A binder for this glutaredoxin family protein from Solirubrobacterales faces a mixed chemical problem. The site combines exposed hydrophobic side chains, many of them on loops, with several glutamates. Covering the greasy parts is generally favorable, but shielding a carboxylate from water is costly unless it gets a polar partner in return.

Target sequence: MTSVVTLYGRHGCHLCEEAKTALLEICRRGARFELEEVDIEGDEQLQRTMLELIPVIDVNGRRVCELIFDMDAVLAGLDTVSA

The starting design, a helical minibinder of 94 residues: NNDFLEERFYSPRYAADVRERLRELFNRIYEDPRYRAIIEPKRPELEEIRRELERVSRERLSPRERIRRYARIAKKLLRIMRVLRPKLEEILNQ

All structures and outcomes described here were predicted by computation, and none was measured in an experiment. Each mutant was made from the best design so far, called the template.

## R21E

Arg21, on the binder's second helix, lay against the target's Leu15 and Leu67 and hydrogen-bonded to the backbone of its Ile54. With glutamate there, predicted binding was weaker. Glu21 kept only the Leu15 contact, probably because it is shorter and cannot donate a hydrogen bond.

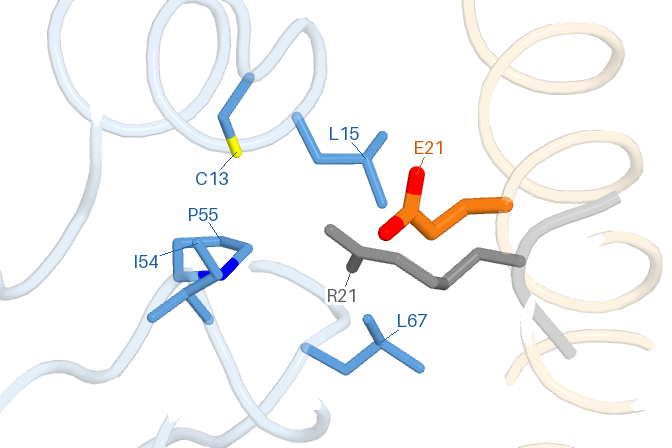
R21E, with the old side chain in gray, the new one in orange, and target residues including Leu15, Ile54 and Leu67 in blue. These views use one predicted model apiece and draw its polar contacts as dashes; the description keeps to bonds found in a majority of the models.

## L5F, V18N and Y70H

In the template, Leu5 on the first helix touched the target's Ala22, Glu25 and Met71. Binder Val18 on the second helix met target Ile68, which Tyr70 on the fourth only grazed. The predicted effect of replacing all three was strongly negative. No reliable binding arrangement emerged. Polar asparagine at a hydrophobic contact was a plausible cause, but the mutations were not separated.

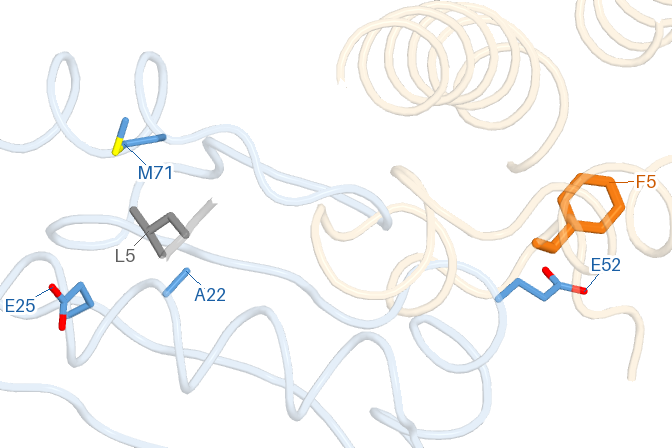
L5F, with the mutant overlaid on the template's pose, near target Ala22, Glu25 and Met71.

## R21W

Tryptophan next replaced binder Arg21, the partner of target Leu15, Ile54 and Leu67. Predicted binding weakened. The ring touched all three residues but lost the backbone hydrogen bond, and new contacts elsewhere did not compensate. Together with R21E, this suggested that arginine's polar tip mattered as well as its reach.

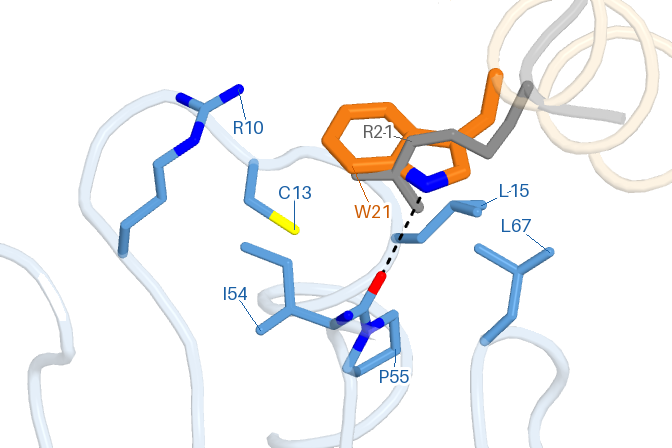
R21W among target residues including Leu15, Ile54 and Leu67.

## L78V

On the binder's fourth helix, Leu78 rested against target Glu66. Shortening it to valine left predicted binding about the same. Val78 reached the target's Leu53 and Leu67 as well as Glu66, so touching more residues was not enough for a gain.

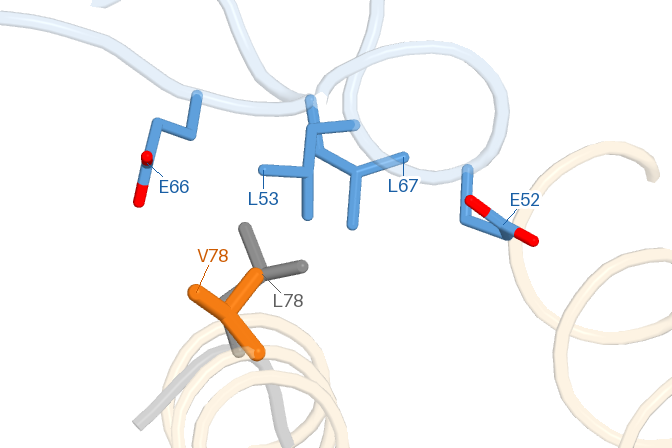
L78V beside target Leu53, Glu66 and Leu67.

## Y14K

Tyr14, on the binder's second helix, covered the target's Leu15 and Glu18. Lysine had a negative predicted effect. It hardly reached either residue, despite a charge complementary to Glu18, and the binder's Phe4, Leu5 and Phe9 also lost contacts. The aromatic ring may have helped seat the neighboring first helix.

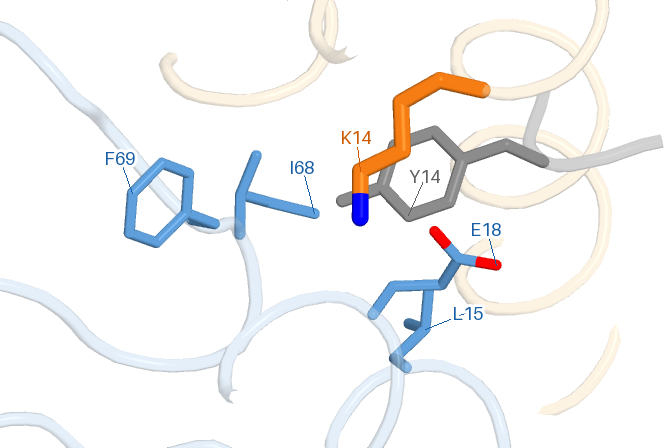
Y14K with target Leu15, Glu18, Ile68 and Phe69.

## V18L, L22Q and L78A

The binder's Val18, Leu22 and Leu78 met a continuous stretch of the target, at Ile68, Leu67 and Glu66 respectively. Changing them together gave weaker predicted binding. Leu18 shifted to target Leu15 and Leu67, Gln22 and Ala78 made no lasting contact, and binder Arg82 lost its salt bridge to Glu66. Reduced hydrophobic coverage was a likely cause, though no single mutation could be blamed.

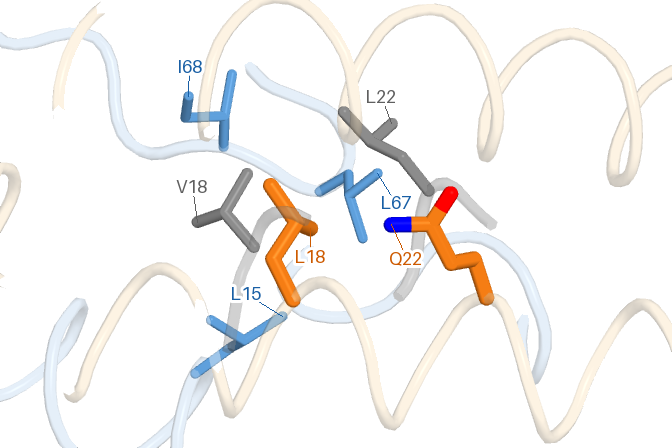
V18L and L22Q near target Leu15, Leu67 and Ile68.

## F4S, Y14D and L25N

Binder Phe4 contacted the target's Thr21 and Glu25, Tyr14 its Leu15 and Glu18, and Leu25 its Glu52. With small polar residues at all three positions, predicted binding was far weaker. The binder could no longer be placed with confidence. Lost nonpolar surface and an added negative charge near Glu18 may both have contributed.

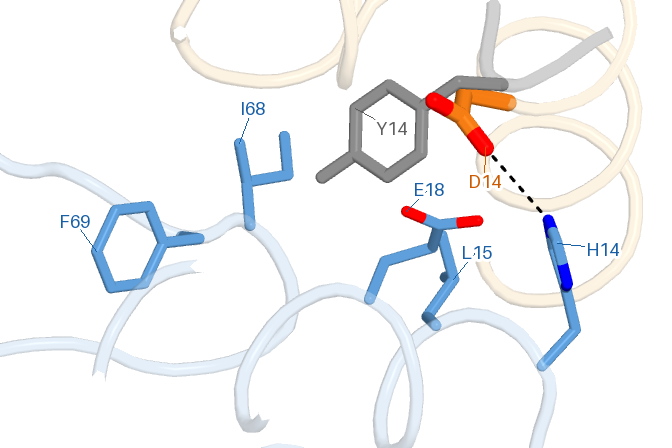
Y14D with target residues including His14, Leu15 and Glu18.

## L78I

Binder Leu78, the neighbor of target Glu66, was changed to its isomer isoleucine. The predicted effect was positive, and this mutant became the template. Ile78 settled against target Leu53, as did binder Met81. Since valine had also reached Leu53 without a gain, the fit may have depended on both branching near the backbone and isoleucine's extra carbon.

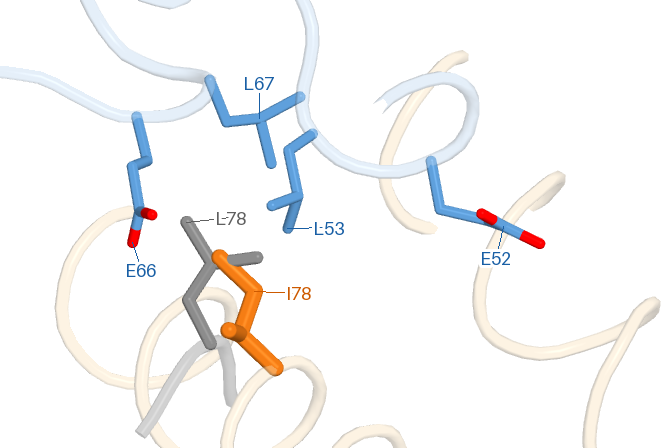
L78I beside target Glu52, Leu53, Glu66 and Leu67.

## L5W

In the new template, Leu5 touched the target's Ala22 and Met71. Tryptophan made little difference to predicted binding. It kept both contacts and added target Ile26, suggesting that this spot had room for a large ring but no need of one.

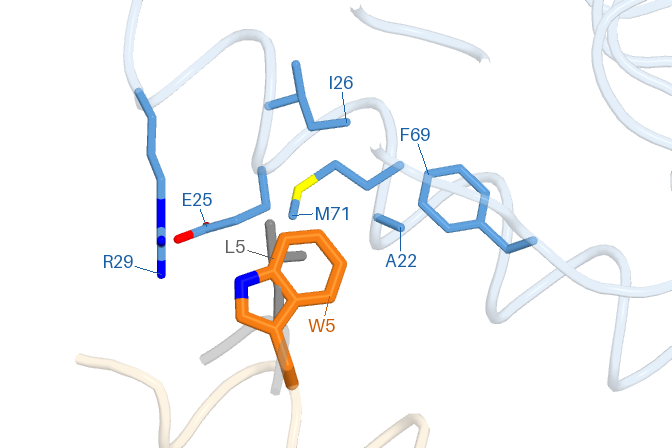
L5W near target residues including Ala22, Ile26 and Met71.

## F4W, F9R and Y70W

Binder Phe4 lay against the target's Thr21 and Glu25, and Phe9 against its Glu18, Ala22 and Phe69, while Tyr70 skimmed its Ile68. The combined predicted effect was neutral. Trp4 added target Ala22, Arg9 only brushed target Phe69 and Met71, and Trp70 stayed peripheral. Gains and losses may have cancelled, or each change may have mattered little.

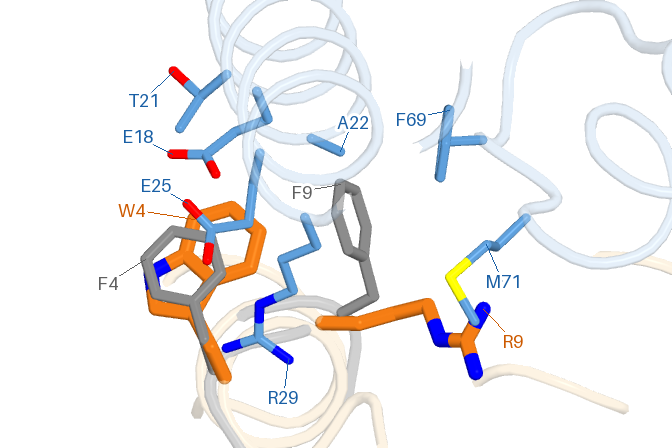
F4W and F9R with target residues including Thr21, Ala22, Glu25 and Phe69.

## L22W

Leu22, on the binder's second helix, made only glancing contact with target Leu67 in this template. Predicted binding became much weaker with tryptophan. The ring engaged Leu67 more fully, but binder Arg28 lost its contact and salt bridge with target Glu52, and binder Met81 left target Leu53. The added bulk probably pushed other parts of the interface apart.

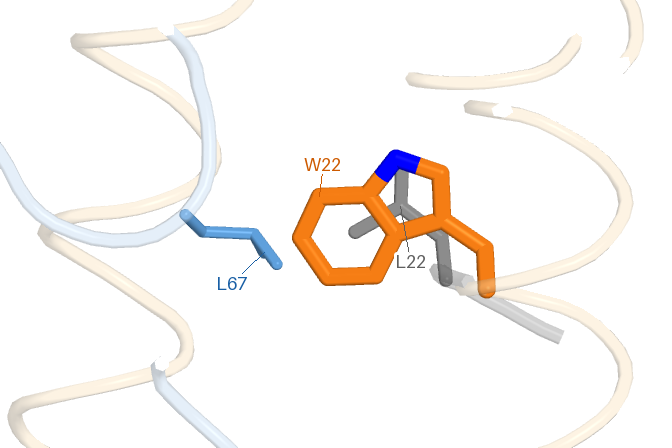
L22W next to target Leu67.

## R82E

Arg82, on the binder's fourth helix, formed a salt bridge with target Glu66 but also sat near target Arg63. Reversing its charge left predicted binding essentially unchanged. Glu82 lost the bridge and faced the like charge of Glu66. With target charges of both signs nearby, perhaps neither residue had a clear advantage.

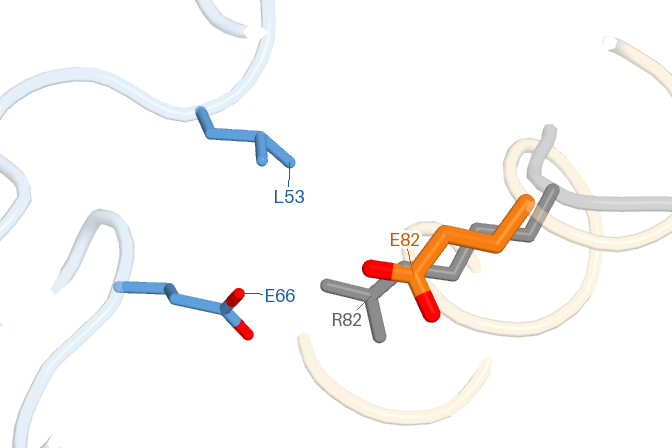
R82E with target Leu53 and Glu66.

## F9M

On the binder's first helix, Phe9 touched the target's Glu18, Ala22 and Phe69. Methionine gave stronger predicted binding and joined L78I in the template. Met9 had the same partners, while binder Leu5 gained a contact with target Arg29. A flexible chain may have fitted more comfortably than a rigid ring, but the contacts did not clearly explain the gain.

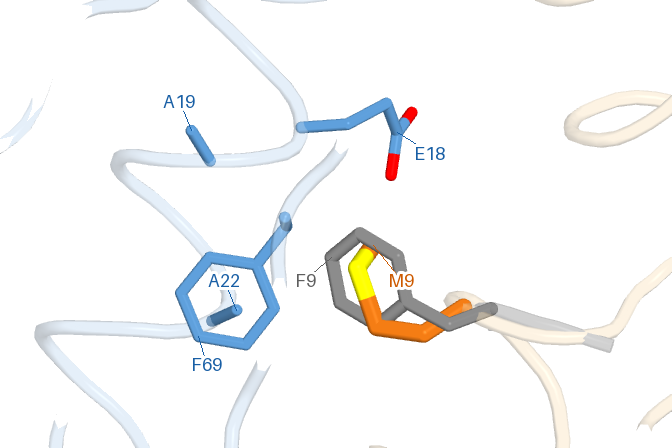
F9M among target Glu18, Ala19, Ala22 and Phe69.

## Y35W

Tyr35, on the binder's third helix, had no consistent contact with the target. The predicted effect of tryptophan was negligible, and the template stayed as it was. Trp35 lay against target Glu52 and hydrogen-bonded to it, but binder Arg21 lost a hydrogen bond to that residue's backbone, possibly an even trade.

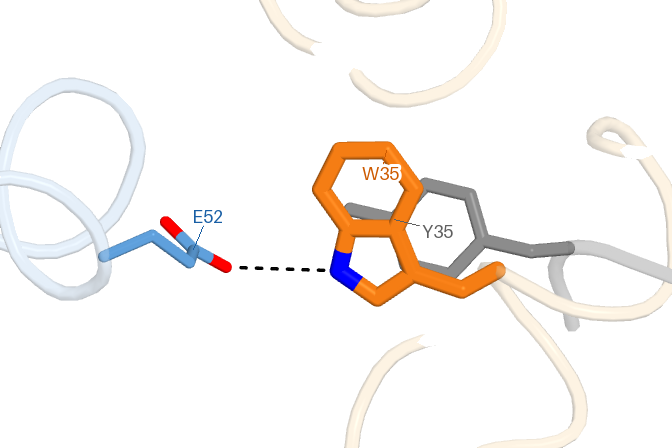
Y35W beside target Glu52, with the template overlaid on the mutant's pose.

## D17A

Binder Asp17, on the second helix, only just reached target Leu15. Predicted binding held steady when it was trimmed to alanine. Ala17 lightly brushed the target's His14 and Leu15, consistent with an edge position that contributed little.

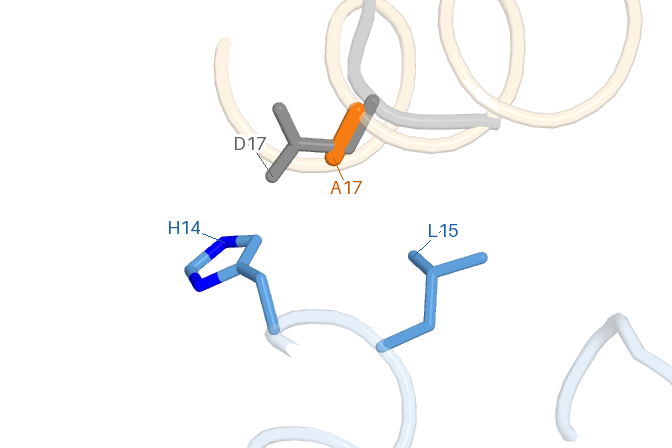
D17A near target His14 and Leu15.

## L25V

Further along that helix, binder Leu25 leaned on target Glu52. Valine was neutral for predicted binding and was not adopted. It kept the Glu52 contact, and the binder's Val18, Ala74 and Ile78 each gained a partner. However, its Tyr14 and Arg21 lost hydrogen bonds to the target backbone, which may have offset the added packing.

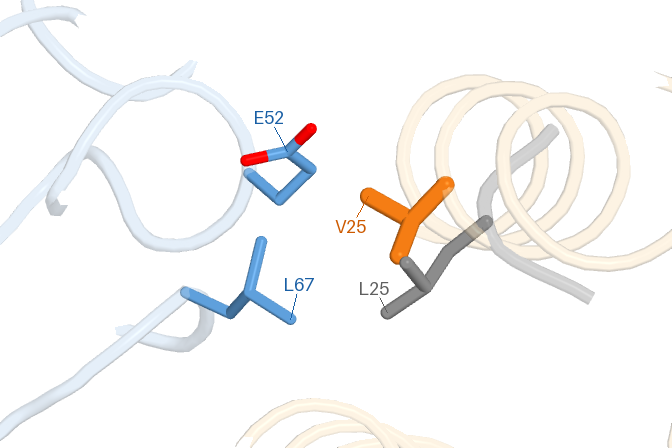
L25V with target Glu52 and Leu67.

## L25V, Y35W and L92R

Of these binder residues, Leu25 touched target Glu52, while Tyr35 and Leu92 had no stable contact across the interface. Together the mutations had a positive predicted effect, and all three entered the template. Val25 and Trp35 both met Glu52, with Trp35 supplying a hydrogen bond, and binder Glu24 gained a salt bridge to target Arg10.

Arg92 found no lasting partner, though its charge might have suited the acidic site from a distance. L25V and Y35W had each been neutral alone, and L92R was never tried alone, so the gain could have come from Arg92 or from the combination.

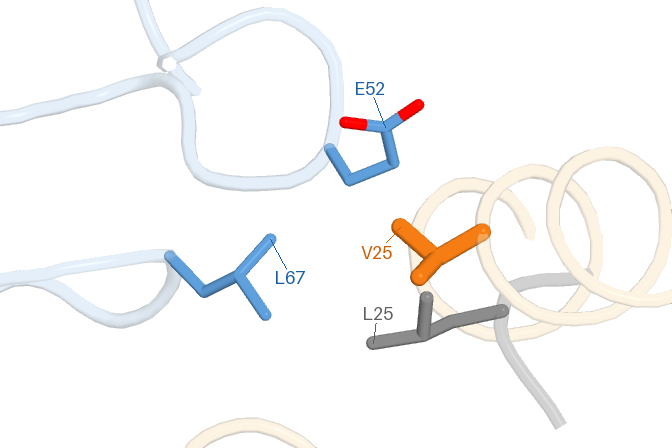
L25V in the triple mutant, with target Glu52 and Leu67.

## Y10F

Tyr10, on the binder's first helix, made no sustained contact with the target. Removing its hydroxyl had no appreciable predicted effect, and the mutation was not kept. Phe10 also stayed clear of the target, which probably explained the indifference.

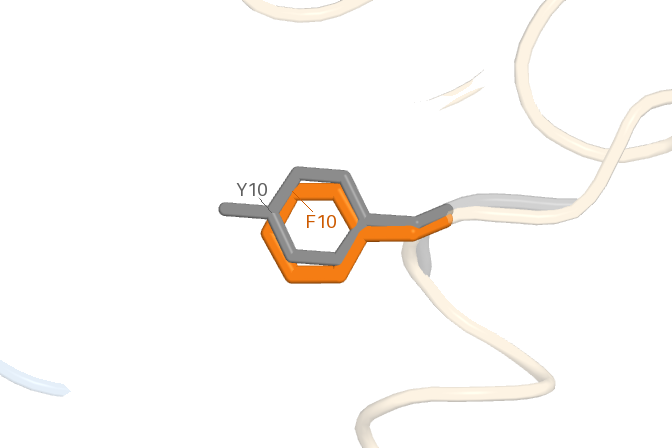
Y10F, with no target residue close enough to show.

## What the target wants from a binder

The best design carried F9M, L25V, Y35W, L78I and L92R, and its predicted binding was far stronger than that of the starting design, with a confidently modelled interface.

Final sequence: NNDFLEERMYSPRYAADVRERLREVFNRIYEDPRWRAIIEPKRPELEEIRRELERVSRERLSPRERIRRYARIAKKLIRIMRVLRPKLEEIRNQ

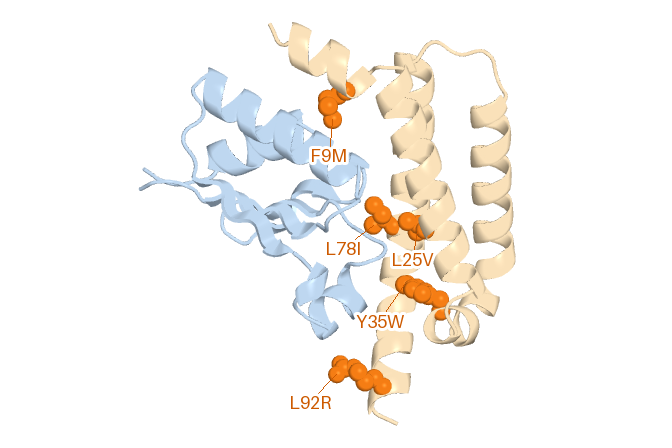
The final complex, with the target in pale blue, the binder in pale orange and the mutated side chains as orange spheres.

The predictions favored a well-fitted hydrophobic cover over the target's Leu15, Leu53, Leu67 and Ile68. On the binder, that meant tyrosine at position 14, isoleucine at 78, and arginine at 21, where it could both lie along the leucines and hydrogen-bond to the target backbone. Binder Val18 belonged to this cover too, though it was never changed alone. Against the target's Ala22 and Phe69, methionine was preferred to phenylalanine at binder position 9, while nearby position 5 accepted leucine or tryptophan.

Around target Glu52, the favored design combined a salt bridge from binder Arg28, a hydrogen bond from Trp35 and nonpolar contact from Val25, although the last two showed a gain only together and alongside Arg92. Binder positions 10, 17 and 82 tolerated the changes tried.

The predictions argued against giving up Arg21 or Tyr14, placing a bulky ring at position 22, or making several hydrophobic contact residues small or polar at once. Extra contacts alone were a poor guide, since several mutants gained them with no improvement in predicted binding.